Researcher: The target is mycoredoxin: MAEATKLYGTSWCPHTSRSRSILDRQKVPYTWFDIERDPSACAFVERTNRGNRSVPTIVFPDGSILVEPADFDLIQKCQEVNK

The starting binder is a nanobody: EVQLVESGGGVVQPGGSLRLSCAASGSISDVINDAWYRQAPGKQRELVALIWSDGEPNSADSVKGRFTISRVNAKDTVYLQMNSLRPEDTALYYCQMSQLRPSRRRDYWGQGTLVTVSS

The predicted pose of the binder on its target:
């Protein structure tokens, strides 16, 4: 069973909200992690981003990661994952 | 079996225009999005433009302001209007249509239409 896409962010971040909407519209299932409520998720984001809490941080089943992606780049990645 | 057929490719000078068409051989219900991809020789295929089922378009920064994607639902046809063409737009252009099946997305692809932009 392949792991689902993991989306790390905050509920108040507009960029995080746009990325969630893109995943929803592209029908890419994902697990949501609120880094303000989940210390382990926050630690992961910091480790991944040289100590910064860069959101959204999105981890795909193939192991690739997008950090603060432009909307079109995220759409393209979703198209690749859905294949 | 639904097949997608692209047309409208050709040879054009820089600054010129082409309109690509992609027609489905049958009806595709529950559309998620339609899209145009391109692949230049020796490069990976890349998404150029996408249009959602509600008509909202998105496009790559490299073509914004120059390419416009549109869809005519009654014809199961998607178009790519290409203006201000540049040599770097030279590629084989593929259309894609995505349908939501009960549990999974299903993609349909065309065989491609060649666009050559040369001086």
């Amino acid at each position: 069973m392949a792991e689902a896409t993991k989306l790390y962010g905050t509920s108040w971040c507009p960029h995080t909200s746009r990325s969630r909407s893109i995943l929803d519209r592209q029908k890419v299932p994902y697990t949501w992690f609120d880094i303000e409520r989940d210390p382990s998720a926050c630690a992961f984001v910091e480790r991944t981003n040289r100590g910064n809490r860069s959101v959204p941080t999105i981890v795909f089943p193939d192991g690739s990661i997008l950090v603060e992606p432009a909307d079109f780049d995220l759409i393209q990645k979703c198209q690749e994952v859905n294949k | 079996e639904v097949q997608l057929v692209e047309s409208g490719g050709g040879v054009v000078q820089p600054g010129g225009s082409l309109r690509l068409s992609c027609a489905a051989s049958g009806s595709i219900s529950d559309v998620i999005n339609d899209a145009w991809y391109r692949q230049a020789p020796g490069k990976q295929r890349e998404l150029v433009a996408l249009i959602w089922s509600d008509g909202e378009p998105n496009s790559a920064d490299s073509v914004k302001g120059r390419f416009t994607i549109s869809r005519v639902n009654a014809k199961d046809t998607v178009y790519l209007q290409m203006n201000s063409l540049r040599p770097e737009d030279t590629a084989l252009y593929y259309c894609q249509m995505s349908q939501l099946r009960p549990s999974r997305r299903r993609d349909y692809w065309g065989q491609g239409t060649l666009v050559t932009v040369s001086s």

Where do they meet?

Modeller: The site takes in target helix residues I22, R25, Q26, F72, I75, Q76, C78 and Q79, and loop residues K27, V28, V81, N82 and K83. Numbering is sequential along each chain, with no antibody scheme. Every structure and binding outcome here is computed, not measured.

Researcher: The starting binder is our parent. Its L50, in CDR2, rests against target I75, and L100, in CDR3, against target K27. True or false: the L50M, L100I mutant would outperform it.

Modeller: False, it is predicted to underperform. No reliable bound arrangement emerges, so there are no new contacts to read. Both edits keep hydrophobic side chains, which suggests shape matters at one position or both.

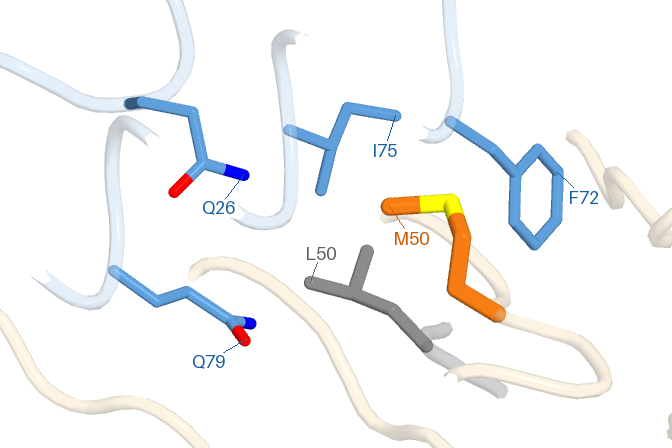
L50M near target Q26, F72, I75 and Q79, with the old side chain gray, the new one orange and target residues blue. Each close-up shows one of several predicted models, with close polar atoms joined by dashes; the text follows the consensus of the predictions, so the two can differ.

Researcher: Binder W52 lies against target R25, Q26 and I75, while binder R105 hydrogen-bonds to target Q26 and touches N82. Is W52T with R105V deleterious?

Modeller: Yes, severely so in the prediction, and the binder's placement is uncertain. These short, branched side chains probably cannot cover tryptophan's surface or match arginine's reach.

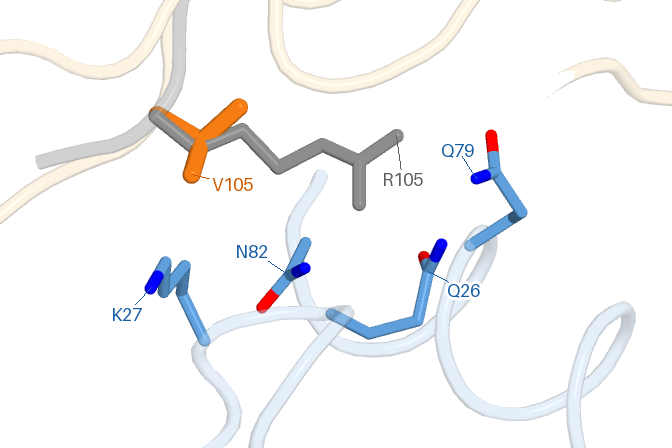
R105V overlaid on the parent's pose, with target Q26, K27, Q79 and N82.

Researcher: In CDR2, D54 and E56 form salt bridges with target R25, and N58 contacts target F72 and I75. How would you categorise D54A, E56D and N58T together?

Modeller: Strongly affinity-reducing, as modelled, with no dependable pose. Alanine removes one negative charge and aspartate shortens the reach of the other, which may loosen the hold on R25. N58T could also contribute.

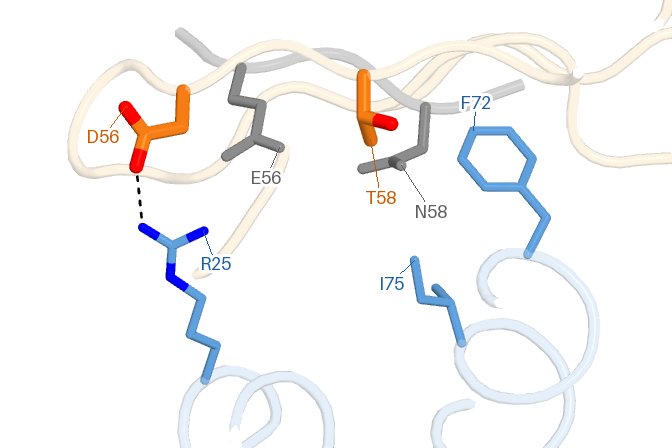
N58T and E56D, with target R25, F72 and I75.

Researcher: N33, in CDR1, hydrogen-bonds to target Q26 and Q79, binder S59 grazes target F72, and R105 also bonds to Q26. Weaker or stronger with N33Y, S59A and R105N?

Modeller: Much weaker, by prediction. The geometry is unresolved, but altering two partners of target Q26 at once is a plausible cause.

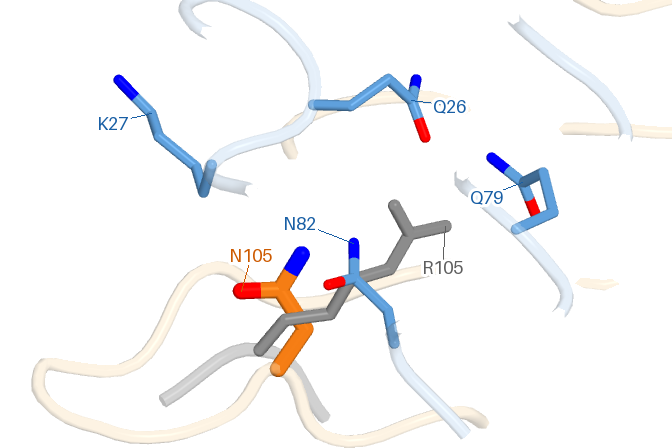
R105N on the parent's pose, beside target Q26, K27, Q79 and N82.

Researcher: N33S, L100P and R105K change those same two partners and the leucine against target K27. Would I regret ordering that mutant?

Modeller: Probably; predicted binding gets worse, and no clear pose forms. Lysine keeps the charge but lacks arginine's hydrogen-bonding geometry, serine is shorter than asparagine, and proline constrains the loop. Any of these could matter.

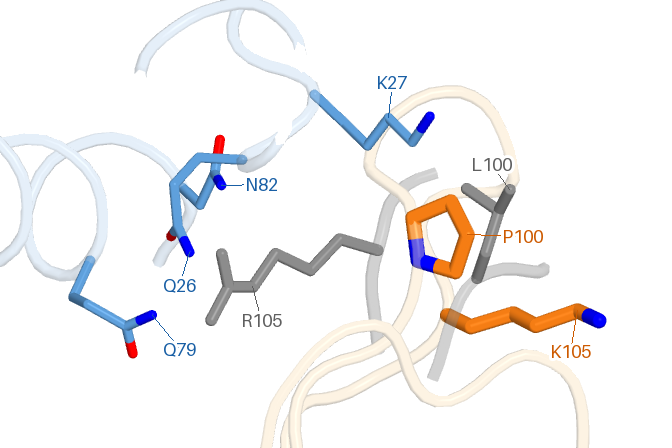
R105K and L100P on the parent's pose, with target Q26, K27, Q79 and N82.

Researcher: Binder I32 brushes target R25 and K27, N33 bonds to target Q26 and Q79, and S59 skims target F72. Should I32T, N33I and S59H go into affinity maturation?

Modeller: No; together they sharply undermine predicted binding. Without a trustworthy pose I can only infer why, but isoleucine's side chain cannot make asparagine's hydrogen bonds.

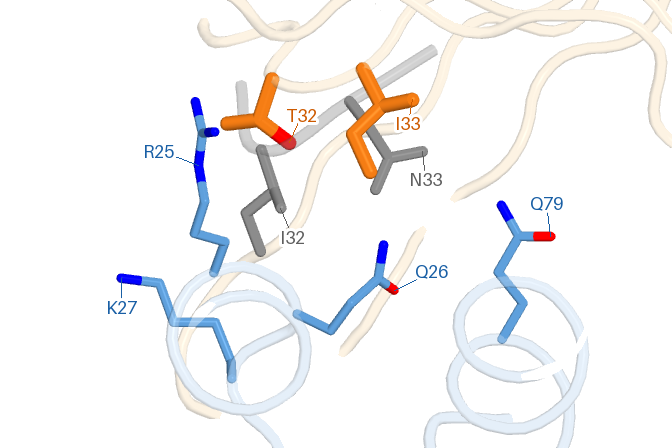
N33I and I32T, with target R25, Q26, K27 and Q79.

Researcher: L50F changes the leucine on target I75, and R105Q the arginine at target Q26 and N82. True or false: this mutant would beat the parent.

Modeller: False, it is predicted to fall far short, with its position undetermined. Phenylalanine may crowd the helix, while glutamine gives up both length and charge.

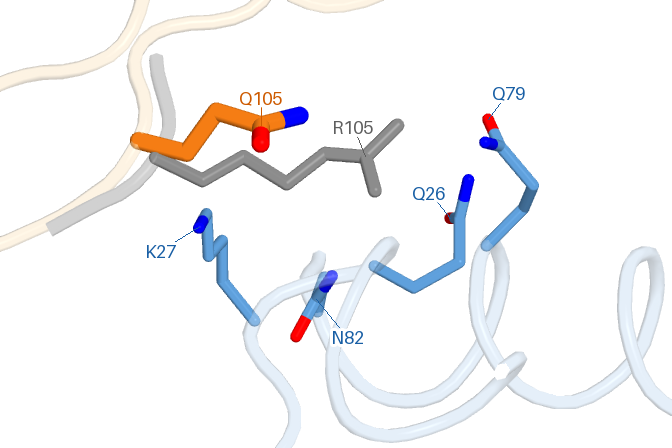
R105Q overlaid on the parent's pose, near target Q26, K27, Q79 and N82.

Researcher: W52Y, E56T and R105S alter the ring over target R25, Q26 and I75, a salt bridge to R25 and a hydrogen bond to Q26. Are they deleterious?

Modeller: Yes, the computed loss is large, and the contacts are uncertain. Keeping an aromatic ring at 52 seems insufficient when the other two side chains become short and neutral.

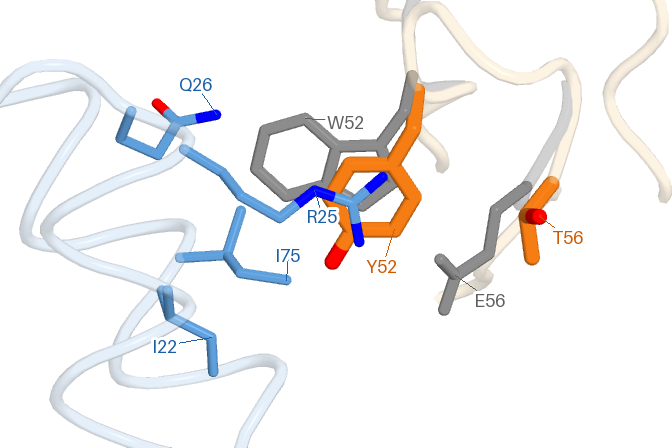
W52Y and E56T on the parent's pose, with target I22, R25, Q26 and I75.

Researcher: Binder P57 has no lasting target contact, and L100 leans on target K27. Categorise P57T with L100Y.

Modeller: Affinity-enhancing in the prediction, so this mutant becomes the parent. Y100 still lies against K27, and T57 makes no steady contact. A tyrosine ring may suit lysine's long, charged side chain, or replacing proline may relax CDR2. The two effects cannot be separated here.

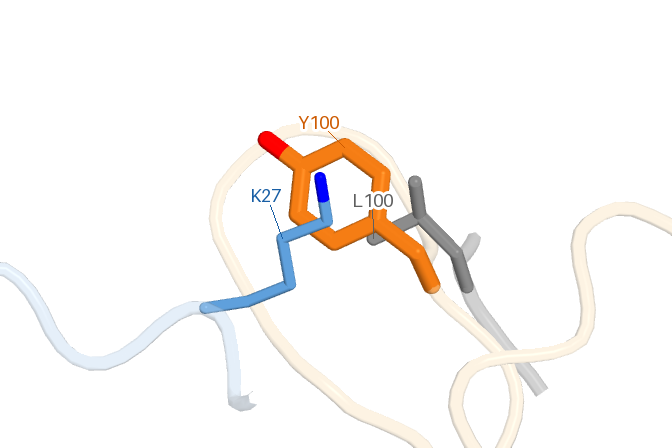
L100Y beside target K27.

Researcher: In this parent, D54 pairs with target R25, S98 grazes target Q79, and D107 has no regular partner. Weaker or stronger with D54Y, S98P and D107E?

Modeller: Far weaker, as modelled, and without a settled pose. Tyrosine cannot supply the salt bridge, and proline may distort CDR3.

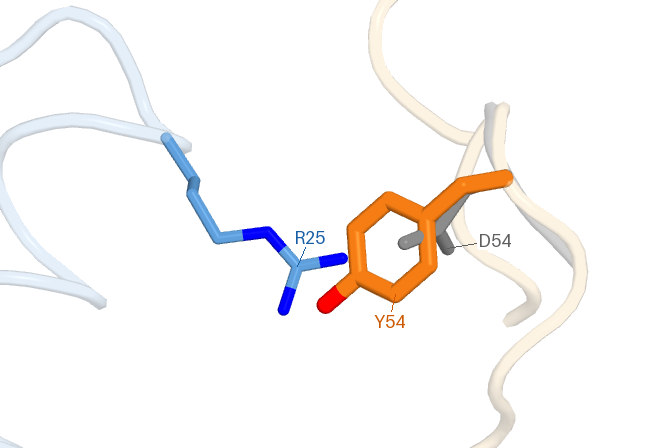
D54Y on the parent's pose, with target R25.

Researcher: Binder L50 now only brushes target Q26, I75 and Q79. Would I regret ordering L50Q with S98V and D107Y, at those same two marginal CDR3 positions?

Modeller: Probably; expected binding drops steeply, and no reliable complex appears. The old contacts are too slight to explain it.

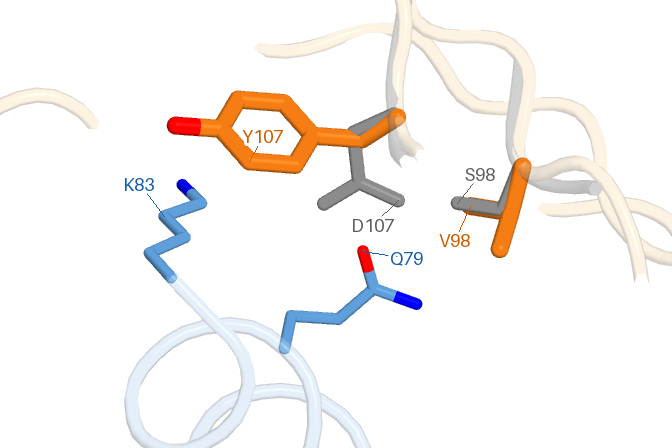
D107Y and S98V on the parent's pose, with target Q79 and K83.

Researcher: Binder E56 pairs with target R25, while Q96 and R105 hydrogen-bond to target Q79 and Q26, respectively. Should E56V, Q96Y and R105I go into maturation?

Modeller: No; they are predicted to damage binding badly. The pose is unclear, but three polar interactions are disturbed, and neither valine nor isoleucine can offer a substitute.

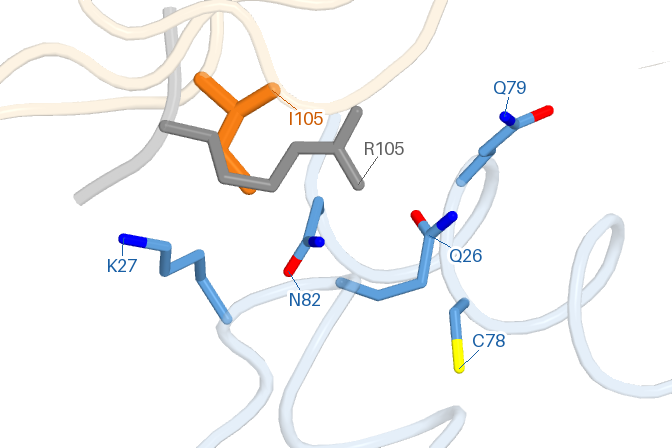
R105I, with target Q26, K27, C78, Q79 and N82.

Researcher: W52 covers target R25, Q26 and I75, Q96 bonds to target Q79, and Y100 meets target K27. True or false: W52F, Q96Y and Y100W would outperform the parent.

Modeller: False, the prediction is far poorer, with no firm placement. The aromatic rings may not be interchangeable, or tyrosine may be too bulky at 96.

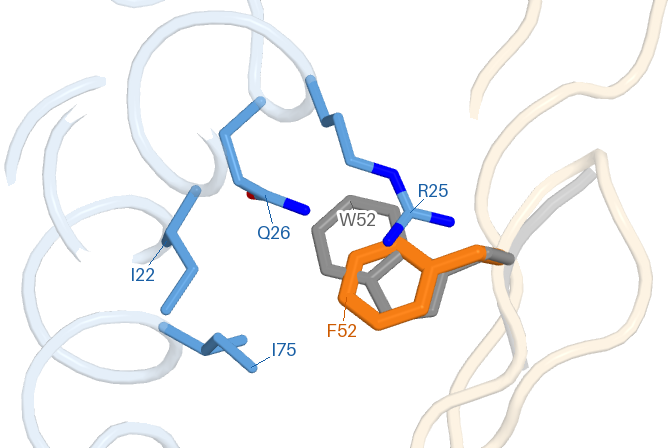
W52F on the parent's pose, with target I22, R25, Q26 and I75.

Researcher: W52N replaces that same ring, R105A the arginine at target Q26 and N82, and D107Q an acid with no steady contact. Is the combination deleterious?

Modeller: Yes, heavily, according to the prediction. No pose is secure enough to inspect, though lost packing at 52 and lost hydrogen bonding at 105 are likely contributors.

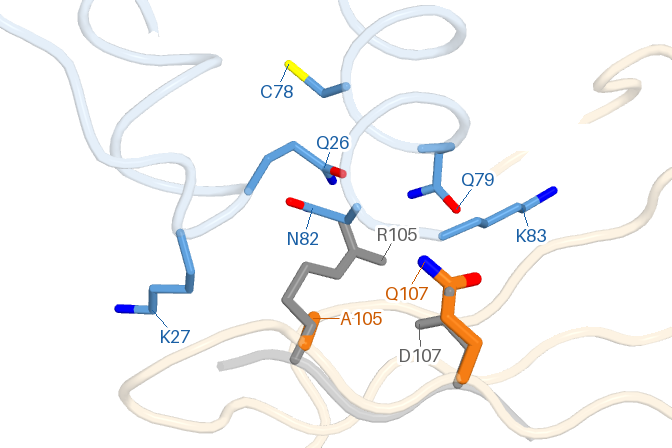
R105A and D107Q on the parent's pose, with target Q26, K27, C78, Q79, N82 and K83.

Researcher: Again W52 sits on target R25, Q26 and I75, Q96 bonds to target Q79, and D107 is unengaged. Categorise W52D, Q96H and D107L.

Modeller: Affinity-enhancing, as computed, and all three carry into the new parent. D52 forms a salt bridge with R25, while H96 and L107 make no steady contact. Binder L50 settles against target I75 and Q79, and E56 gains a bridge to target R18. Binder D54 loses its bridge to R25, Y37 its hydrogen bond to Q79, and L47 its backbone bond with target Q76. Charge pairing may compensate for the missing ring, an option the neutral replacements at 52 lack, but W52D is not isolated.

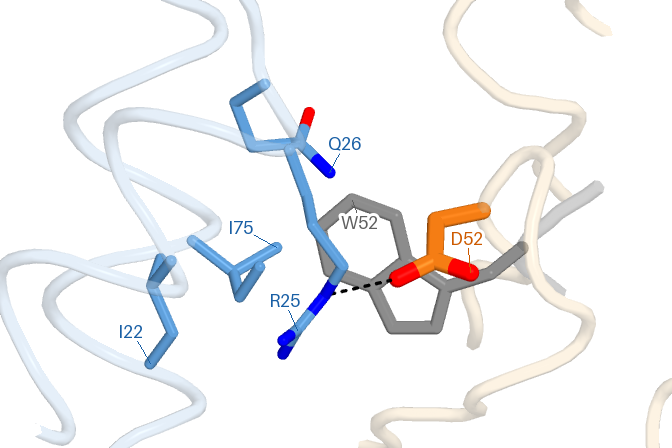
W52D, with target I22, R25, Q26 and I75.

Researcher: Binder S98, R106 and L107 have no consistent target contact in this parent. Weaker or stronger with S98L, R106V and L107D?

Modeller: Weaker, by prediction. L98 just reaches target Q79, and D107 skims target K83. D54 regains its bridge to target R25, and R105 trades a hydrogen bond to the target backbone at K27 for bonds at C78 and V81. These contacts don't explain the decline.

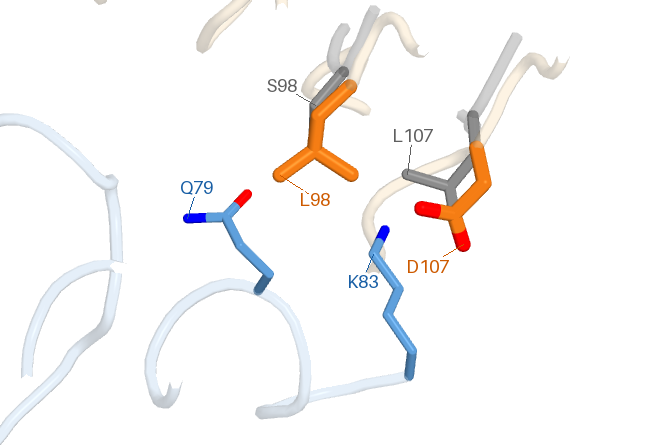
S98L and L107D, with target Q79 and K83.

Researcher: The parent's D52 pairs with target R25, while S98 and L107 remain unengaged. Would I regret ordering D52W, S98L and L107D?

Modeller: No, predicted binding improves, and this becomes the parent. W52 again covers target R25, Q26 and I75. L98 and D107 both press against target K83, with D107 adding a salt bridge. The Y37, L47 and D54 interactions return, while L50's packing and E56's bridge to target R18 go. The previous mutant shares S98L and L107D, so tryptophan may seat the binder where they can engage K83, though the two mutants also differ at 106.

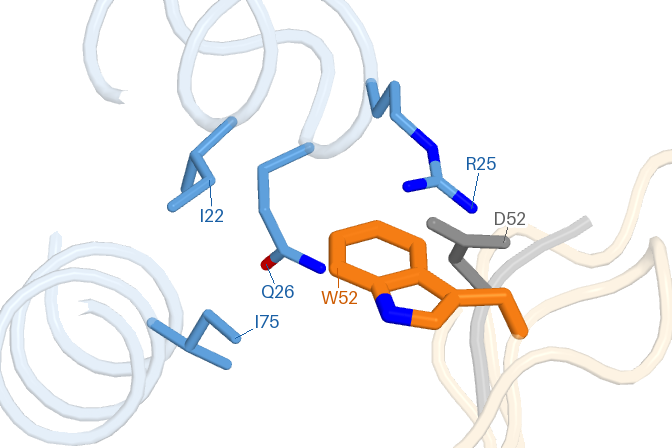
D52W, with target I22, R25, Q26 and I75.

Researcher: Neither binder D34 nor R106 holds a steady target contact. Should D34M and R106V go into maturation?

Modeller: Optional; predicted binding is about the same, so the parent stays. Neither new side chain engages the target. L50 gains contact with target Q79, N33 loses its bond to target Q26, and R105 leaves target K83, shedding both packing and a close like charge. These shifts may offset one another.

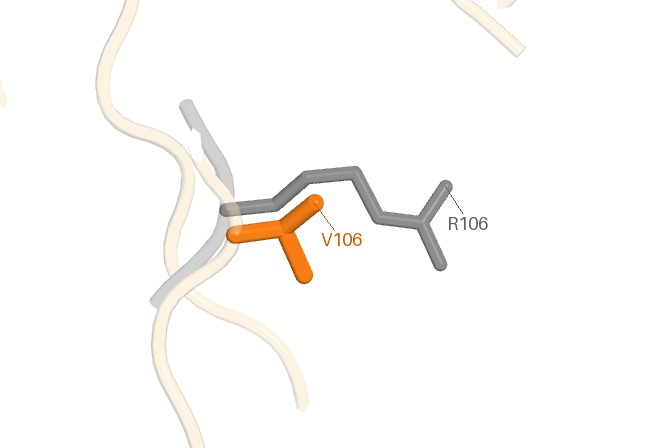
R106V, with no target residue close enough to draw.

Researcher: Which design ranks best overall?

Modeller: The current parent, which differs from the start by P57T, Q96H, S98L and L100Y. It is predicted to bind far better than the start, with a confidently modelled interface: EVQLVESGGGVVQPGGSLRLSCAASGSISDVINDAWYRQAPGKQRELVALIWSDGETNSADSVKGRFTISRVNAKDTVYLQMNSLRPEDTALYYCHMLQYRPSRRRDYWGQGTLVTVSS

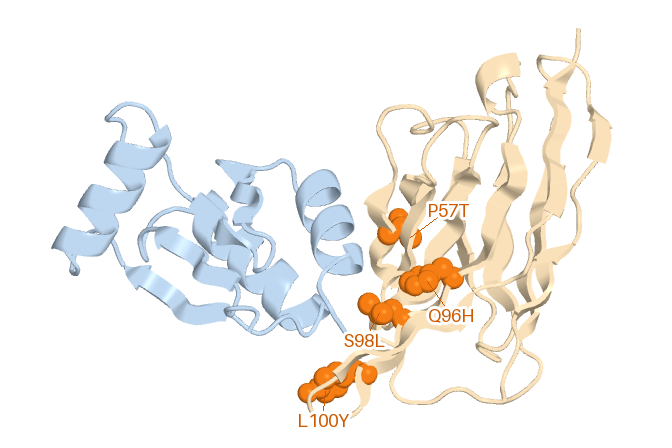
The whole final complex, with the target pale blue, the binder pale orange and side chains that differ from the start as orange spheres.

Researcher: What does this target want from a binder?

Modeller: The predictions favor acids at binder 54 and 56 around target R25, with tryptophan at 52 spanning R25, Q26 and I75. Aspartate at 52 is an alternative in one combination. Target Q26 and Q79 take hydrogen bonds from binder N33, with Y37 also serving Q79, while binder L47, N58 and A60 cover target F72.

In CDR3, the favored design sets tyrosine at 100 against target K27, and leucine at 98 and aspartate at 107 against target K83, matching lysine's hydrocarbon stem and charged tip. Arginine at 105 reaches the target backbone at Q26, C78 and V81.

The predictions disfavor every mutant that replaces N33, L50, D54, E56 or R105, puts another neutral residue at 52, or puts tyrosine at 96. All those edits come in combinations, so each is a reason for caution, with its individual cost unknown.